# A nanobody against a Marinomonas DUF427 protein

The target is a DUF427 domain-containing protein from an unclassified Marinomonas, possibly one domain of a longer chain. The site considered here spans strands and neighbouring loops, with a mixture of aromatic, polar and charged side chains.

Target sequence: MLKKAPGFIDNPLHKIVITPSNTTAKVSYEGHVIAMSSHLLILDEAGLSKVVYIPVKDIKMSLLAENQHKTYCPYKGHASYWSLMLEKKTIENLAWGYKSPFLECESLINHLAFYQNKVEIELIG

Starting nanobody: DVQLVESGGGLVQPGGSLRLSCAASESISSIDGMAWYRQGPGEQRELVAVIEYIGLARYADSVKGRFTISRDNAKNMVYLLMSNLRPEDTAVYYCNRYGGTPWGQGTQVTVSS

Structure prediction before any mutation:
């Protein structure tokens, strides 16, 4: 059972809106396709740049390894991080997600987001 | 709880620059977002910029292109480089973890001719 986010108590004007999108996203690194999905969640938070979340079922999880690092967000919960494991290199912390998000962000369960500065994210109409 | 101490404010002419610093009493590497907020006279505190754990920065529209947030997790420092300052940027600037409490004393920035 998910808990309510404490951040909204202290900052009640903070807004998070999560919207489904049928736009296709393709995530790749140096030609390696990591994810491809038409079942996206678009996170719009406090007027900041939007973030694309991709269902884990559409991600090549065999290419990813979860590391030990965790962070905490008082609106979304504890974030876990994944690295890309290629044959000759590791690209650290290129994806994140919330395994047990706060109730207000429940839809993010089983979704990951990717850092735009580490991967290519192509939105295909 | 992490204590945060803001510094680097001052009086500056329009078009000028300032660099704000935020020193944390404990490691910030477990904190997803570190943020700068500001509160002008008679106004509510507003989010200015946030920088996430791995360095992805996001900004309020009013400061985009003029302000740069950065963080140094090893030194437990967060910075806000403010350029092309305008009188409406006059405020007390606060550093905090994104959505966190309590608030520090802040650092005053005054943009005036």
């Amino acid at each position: 059972m998910l808990k309510k986010a404490p951040g909204f108590i202290d900052n009640p004007l903070h807004k998070i809106v999560i919207t489904p999108s049928n736009t296709t996203a393709k995530v790749s690194y140096e030609g390696h396709v990591i994810a491809m999905s038409s079942h996206l969640l678009i996170l719009d938070e406090a007027g900041l740049s939007k973030v694309v979340y991709i269902p884990v079922k559409d991600i090549k999880m065999s290419l990813l390894a979860e590391n030990q690092h965790k962070t905490y967000c008082p609106y979304k919960g504890h974030a876990s991080y994944w690295s890309l494991m290629l044959e000759k290199k590791t690209i650290e912390n290129l994806a994140w997600g919330y395994k047990s998000p706060f109730l207000e962000c429940e839809s993010l369960i089983n979704h990951l987001a990717f850092y735009q500065n580490k991967v290519e994210i192509e939105l295909i109409g | 709880d992490v204590q945060l101490v803001e510094s680097g404010g001052g009086l500056v002419q329009p078009g000028g620059s300032l660099r704000l610093s935020c020193a944390a009493s404990e490691s910030i590497s477990s904190i997803d977002g570190m943020a700068w907020y500001r509160q002008g006279p008679g106004e509510q505190r507003e989010l200015v910029a946030v920088i996430e754990y791995i360095g992805l920065a996001r900004y309020a529209d009013s400061v985009k292109g003029r302000f740069t947030i950065s963080r140094d997790n090893a030194k437990n420092m967060v910075y806000l480089l403010m350029s092309n300052l305008r009188p409406e940027d006059t405020a007390v600037y606060y550093c905090n973890r994104y959505g966190g409490t309590p608030w520090g004393q802040g650092t005053q920035v005054t943009v005036s001719s």

No binding is measured here: every structure and outcome is a computer prediction. Residues are numbered sequentially along each chain, not by an antibody scheme. Each trial changes the parent, meaning the best nanobody so far. The first parent is the starting design, which the prediction cannot place reliably on the target.

## The CDR3 and CDR2 loops

Problem: Trial 1 makes Tyr98→Pro in CDR3. Which is predicted to bind more tightly, variant or parent?

Solution: The parent. Neither has a dependable placement, so contacts cannot explain the difference.

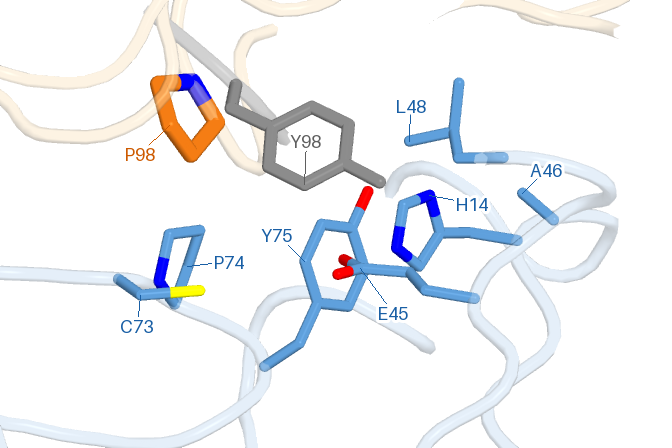
Tyr98→Pro with target His14, Glu45 and Tyr75, showing the old side chain in gray, the new one in orange and target residues in blue. Dashes in these pictures mark polar contacts in a single prediction; the text follows the consensus of the predictions, so the two can differ.

Problem: What verdict would you give Ile54→Asn/Tyr98→Leu, in CDR2 and CDR3?

Solution: Very favourable; predicted binding rises sharply, and this becomes the parent. A defined complex appears. Asn54 hydrogen-bonds to the backbone of target Asn93, rests against target Tyr115 and Lys118, and bonds through its own backbone to target Asn117. Leu98 lies against target Tyr75 and makes a backbone hydrogen bond to it. Asparagine's amide offers bonds that isoleucine cannot, but the credit belongs to the pair.

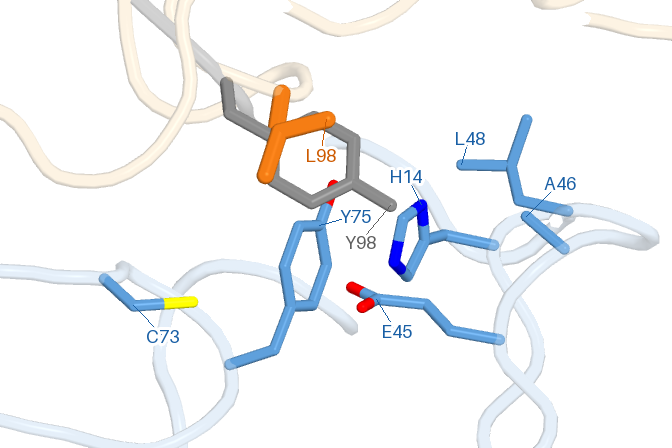
Tyr98→Leu with target His14, Cys73 and Tyr75.

Problem: Where does Glu52→Met/Ala57→Pro, both in CDR2, land relative to the parent?

Solution: Above it in predicted binding, and both changes are kept. Glu52 only grazes target Trp96 and Tyr115, whereas Met52 settles against both; a flexible nonpolar chain plausibly suits these rings better than a charge. Neither Ala57 nor Pro57 makes a lasting contact, though proline may stiffen the loop. Binder Asn54 gains hydrogen bonds to target Glu92 and Tyr115, and Gly55 to target Asn117. Neither change is tested alone.

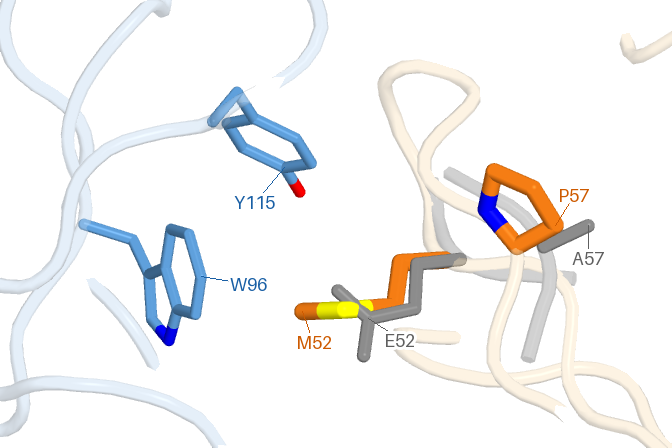
Glu52→Met/Ala57→Pro with target Trp96 and Tyr115.

Problem: Compare Gly99→Glu, in CDR3, with the parent: which should bind more tightly?

Solution: The parent, by a wide predicted margin. Gly99 skims target Asp10, Asn11 and Tyr75. Glu99 leans on target Pro74, but the binder loses hydrogen bonds from Ser29 to target His69 and from Asn54 to target Glu92. Repulsion from Asp10 is a possible cause.

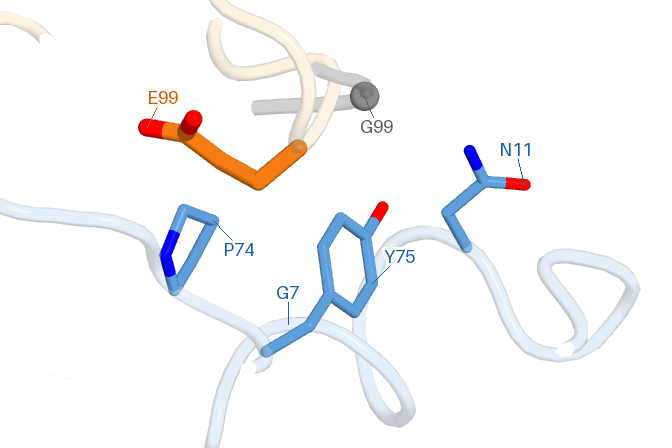
Gly99→Glu with target Asn11, Pro74 and Tyr75.

## Along CDR2

Problem: What is the verdict on Tyr53→Asp/Tyr59→Asn?

Solution: Very unfavourable; predicted binding falls steeply. Tyr53 hydrogen-bonds to target His69 and nestles against His69, Thr71 and Tyr81. Asp53 keeps the bond, but of that packing only the Thr71 contact remains, and binder Asn54 loses its bonds to target Glu92 and Asn93. Position 59 brushes target Gly47, Leu48 and Ser49 either way. The missing ring at 53 is the likelier cause, though it is not isolated.

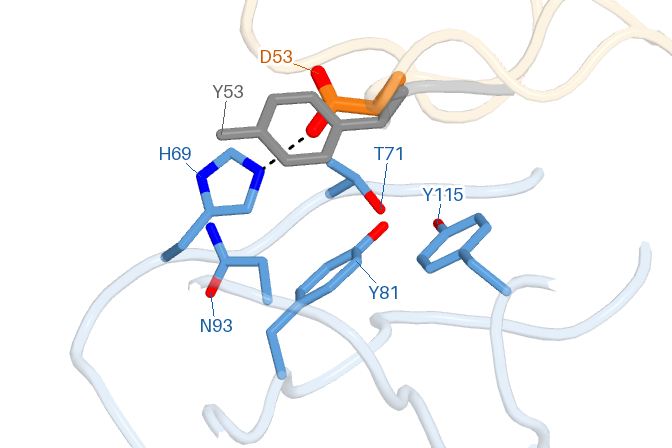
Tyr53→Asp with target His69, Thr71 and Tyr81.

Problem: Where does Tyr53→Met/Leu56→Tyr stand against the parent?

Solution: Far below it in the prediction. In the parent, Tyr53 sits against target His69, Thr71 and Tyr81, and Leu56 against target Tyr115, Gln116 and Asn117. With both replaced, no reliable complex emerges, and either change could be responsible.

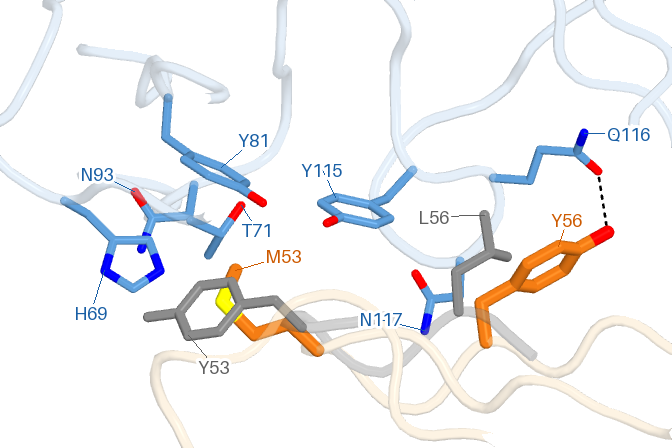
Tyr53→Met/Leu56→Tyr with target His69, Tyr81, Tyr115 and Gln116.

Problem: Which is expected to hold the target more tightly, Asn54→Pro or the parent?

Solution: The parent. Proline has neither a side-chain amide nor a backbone NH, and the hydrogen bonds to target Glu92, Asn93 and Tyr115 disappear. The binder shifts, bringing Pro54 against target Ala79 and Trp96, while binder Ser30 and Asp32 lose their backbone pairing with target Tyr72.

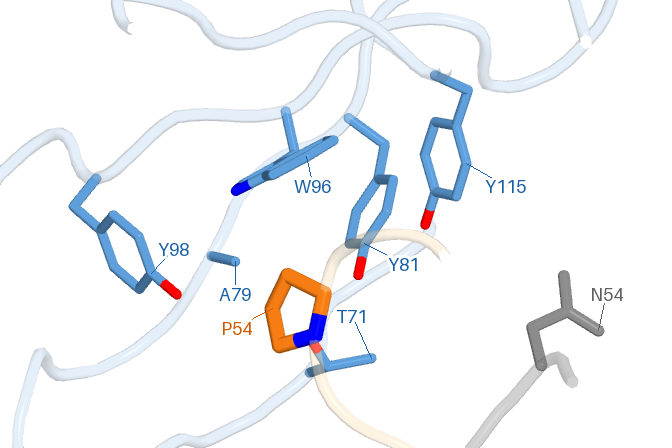
Asn54→Pro with target Ala79, Tyr81 and Trp96, the old binder laid onto the new pose.

Problem: How would you judge Asn54→Phe/Leu56→Ile?

Solution: Very unfavourable; modelled binding drops heavily. Phe54 trades asparagine's hydrogen bonds for packing against target His69, Tyr81, Asn93 and Tyr115. Ile56 keeps target Tyr115 and Asn117 but lets go of Gln116. Binder Met52 leaves target Trp96 and Tyr115, and binder Tyr53 leaves target Tyr81. The new contacts seem to come at the neighbours' expense, although this trial cannot divide the blame.

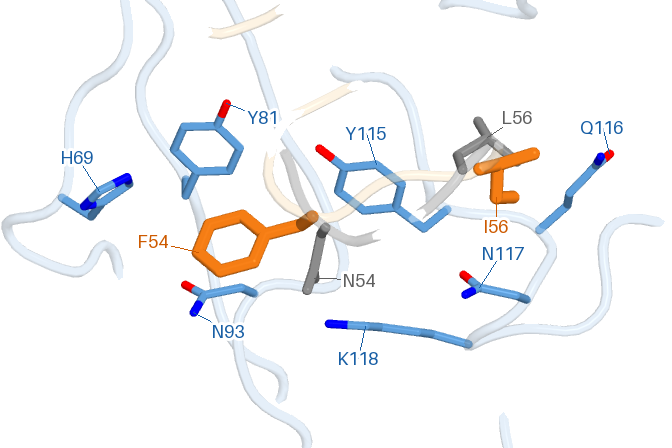
Asn54→Phe/Leu56→Ile with target His69, Tyr81, Asn93 and Tyr115.

Problem: Where does Gly55→Leu land relative to the parent?

Solution: Below it in predicted binding. The backbone of Gly55 hydrogen-bonds to target Asn117, which Leu55 merely brushes. Next door, Asn54 loses its bonds to target Glu92 and Tyr115. Glycine may permit a backbone shape that leucine adopts poorly.

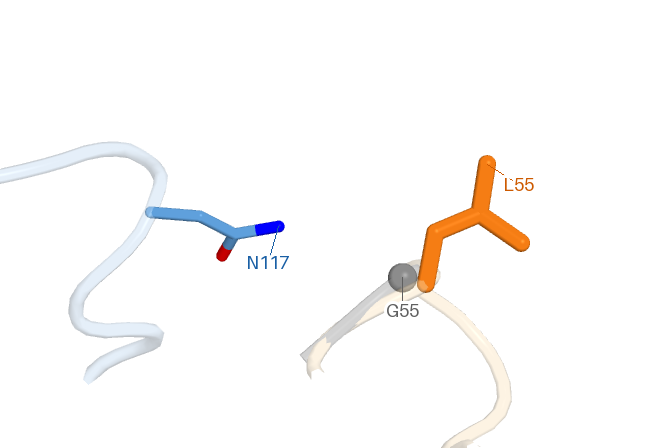
Gly55→Leu with target Asn117.

Problem: Compare Tyr53→Lys with the parent: which is the tighter predicted binder?

Solution: The parent, by far. The variant has no trustworthy placement. Lysine has length and can donate hydrogen bonds, but a charged, flexible chain probably cannot replace a flat ring against target His69, Thr71 and Tyr81.

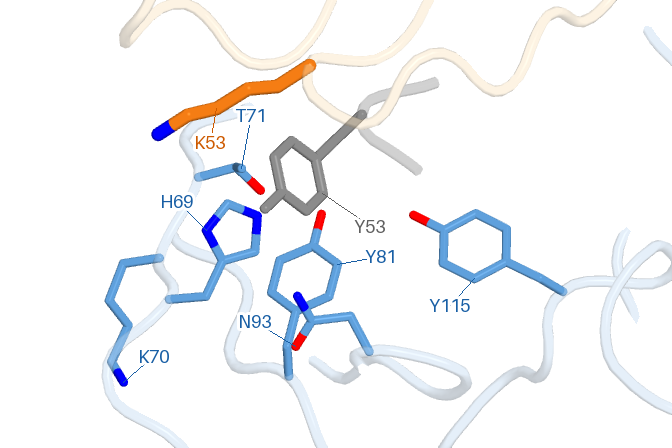
Tyr53→Lys with target His69, Thr71 and Tyr81.

Problem: What verdict does Tyr53→Val earn?

Solution: Very unfavourable; predicted binding falls sharply and the complex again becomes uncertain. Valine is uncharged, but is probably too short to span the patch from target His69 to Tyr81 as tyrosine does.

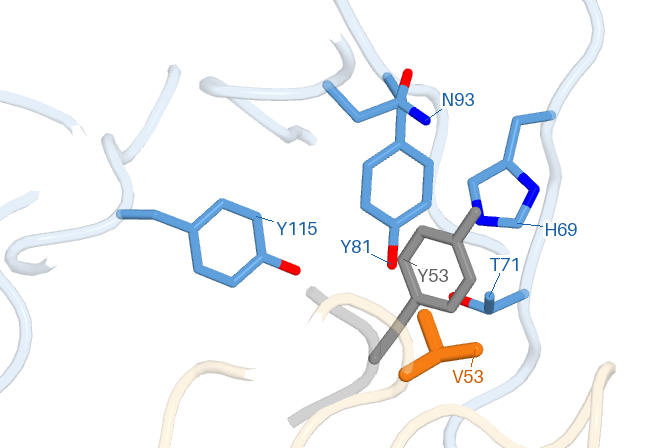
Tyr53→Val with target His69, Thr71 and Tyr81.

Problem: Where does Leu56→Asn/Arg58→Asn fall relative to the parent?

Solution: Far below it, as modelled. Asn56 keeps target Tyr115 but gives up Gln116 and Asn117. Arg58 forms a salt bridge with target Glu45 and lies along Leu48, Ser49 and Val51, despite the like charge of target Lys76 nearby. Asn58 adds a hydrogen bond to Ser49 but loses the salt bridge and Val51. Binder Met52 also parts from target Trp96 and Tyr115. Lost charge pairing and lost nonpolar packing may both contribute.

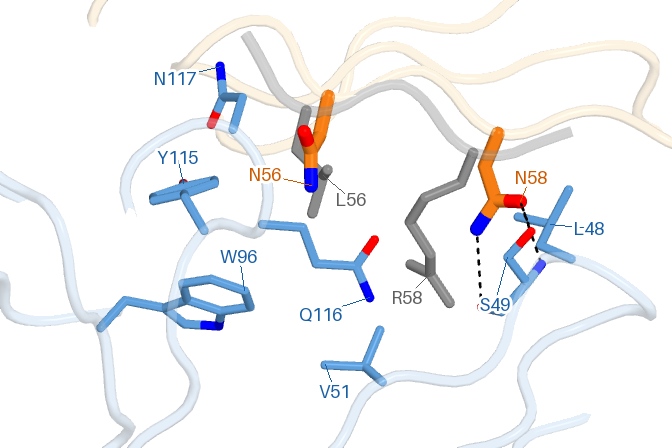
Leu56→Asn/Arg58→Asn with target Ser49, Val51 and Tyr115.

Problem: Which should bind more tightly, Leu56→Arg or the parent?

Solution: The parent, by a large computed margin. Where leucine sits snugly, Arg56 makes only glancing contact with target Tyr115 and Gln116, and binder Met52 again comes away from target Trp96 and Tyr115. This aromatic patch appears to suit a long, charged side chain poorly.

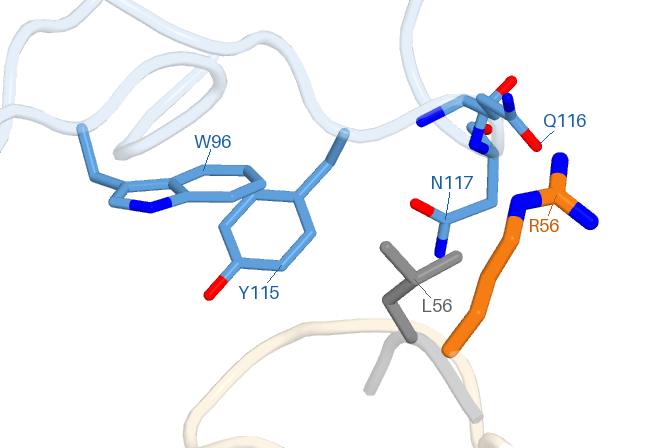
Leu56→Arg with target Trp96, Tyr115 and Gln116.

## Across the three CDRs

Problem: What is your verdict on Ile31→Asp/Leu98→Tyr, in CDR1 and CDR3?

Solution: Unfavourable; predicted binding goes down. Ile31 hardly meets target Thr71 and Tyr72, while Asp31 pairs backbones with Tyr72. Binder Tyr98 loses leucine's backbone bond to target Tyr75, but extends its packing to target His14 and Cys73 and hydrogen-bonds to Glu45. Meanwhile, binder Ser29 loses its bond to target His69, and Ser30 and Asp32 lose theirs to target Tyr72. Disturbing CDR1 may outweigh the gains, but the two changes cannot be separated.

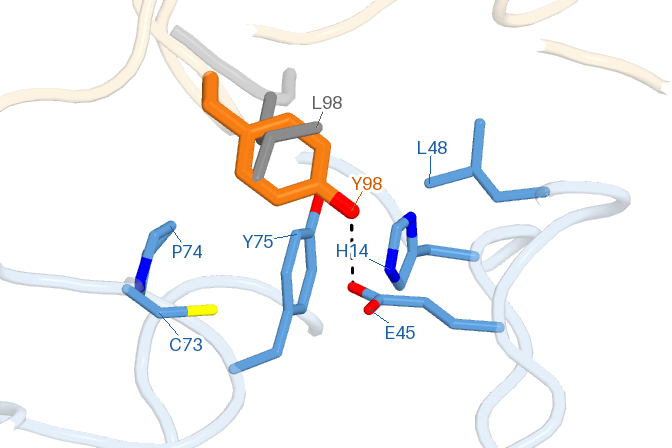
Leu98→Tyr with target His14, Glu45, Cys73 and Tyr75.

Problem: Where does Leu56→Ile, alone this time, land against the parent?

Solution: Far below it in predicted binding. Ile56 still meets target Tyr115 and Asn117 but not Gln116, and binder Met52 loses target Trp96 and Tyr115. The two residues are isomers, so shape is the likely issue: isoleucine branches next to the backbone. Since this change is costly alone, trial 8 says little about Phe54.

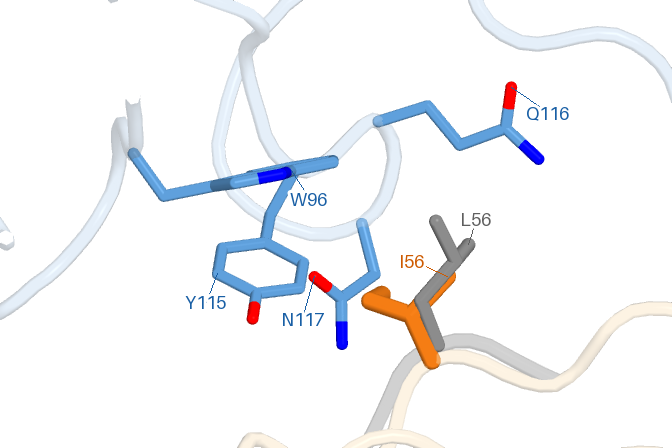
Leu56→Ile with target Trp96, Tyr115, Gln116 and Asn117.

Problem: Compare Tyr53→Leu, in CDR2, with the parent: which is expected to bind better?

Solution: The parent, by a long way. As with lysine and valine, the binder cannot be placed with confidence. Nonpolar bulk alone seems insufficient against target His69, Thr71 and Tyr81, which points to tyrosine's reach and flat ring.

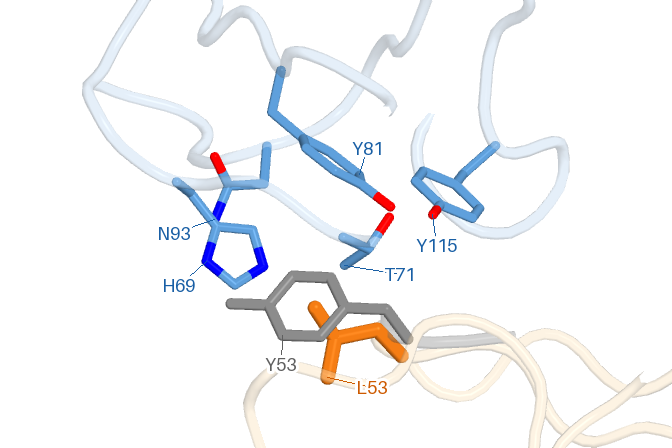
Tyr53→Leu with target His69, Thr71 and Tyr81.

Problem: How would you judge Gly99→Lys in CDR3?

Solution: Favourable; predicted binding goes up, and this is the new parent. Like glycine, Lys99 only skims target Asp10, Asn11 and Tyr75, and it now brushes Pro74 too. Binder framework residue Tyr37 gains a hydrogen bond to target Asn11, while Met52 loses contact with target Tyr115. Attraction to Asp10 would fit the opposite result with glutamate, but no salt bridge is seen.

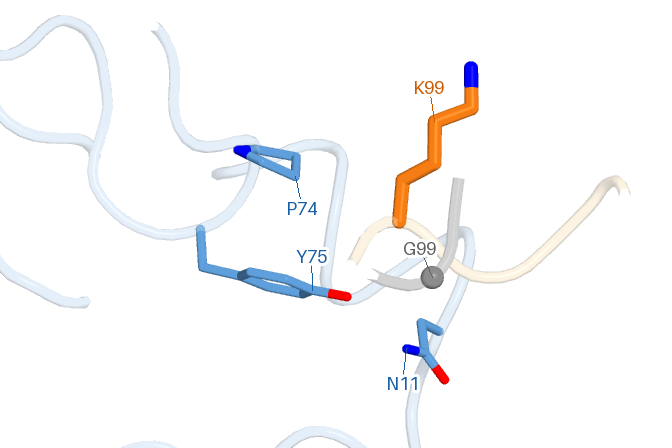
Gly99→Lys with target Asn11, Pro74 and Tyr75.

Problem: Where does Leu56→Phe, in CDR2, land relative to the parent?

Solution: Above it in predicted binding, and the change is kept. In this parent, Leu56 touches target Trp96, Tyr115 and Gln116. Phe56 keeps these and also reaches target Val51, suggesting that its ring fills the patch more fully. Binder Pro57 now meets target Tyr115, and Asn54 moves from Tyr115 to target Tyr81. Binder Tyr53 loses its hydrogen bond to target His69, so that bond appears dispensable.

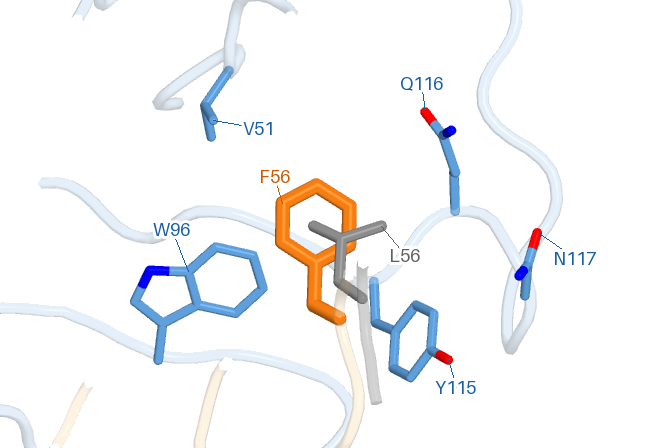
Leu56→Phe with target Val51, Trp96, Tyr115 and Gln116.

## The whole interface

The best design comes from trial 18 and carries Glu52→Met/Ile54→Asn/Leu56→Phe/Ala57→Pro/Tyr98→Leu/Gly99→Lys. It is predicted to bind far better than the starting nanobody, with a confidently modelled interface.

Final sequence: DVQLVESGGGLVQPGGSLRLSCAASESISSIDGMAWYRQGPGEQRELVAVIMYNGFPRYADSVKGRFTISRDNAKNMVYLLMSNLRPEDTAVYYCNRLKGTPWGQGTQVTVSS

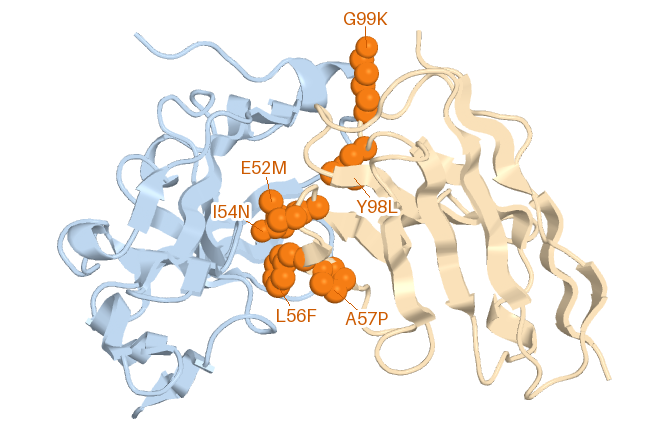
The final complex, with the target in pale blue, the binder in pale orange and side chains that differ from the start as orange spheres.

CDR2 carries most of the interface. The predictions favour tyrosine at binder position 53, against target His69, Thr71 and Tyr81, and phenylalanine ahead of leucine at 56, against target Val51, Trp96, Tyr115 and Gln116. Between them, they favour Asn54, which bonds to the backbone of target Asn93, and glycine at 55. Nonpolar Met52 lies against target Tyr81 and Trp96, and Arg58 pairs with target Glu45, though neither is tested alone.

On the flanks, the favoured design keeps backbone hydrogen bonds from binder Ser29 to target His69, from Ser30 and Asp32 to target Tyr72, and from Tyr59 to target Ser49. In CDR3 it places Leu98 against target His14 and Tyr75, and a positive charge at 99 near target Asp10.

The predictions argue against non-aromatic replacements at 53, proline at 54, leucine at 55, isoleucine or arginine at 56, and glutamate at 99. They also discourage gaining local contacts at the cost of the Met52 packing on target Trp96 or the CDR1 backbone bonds.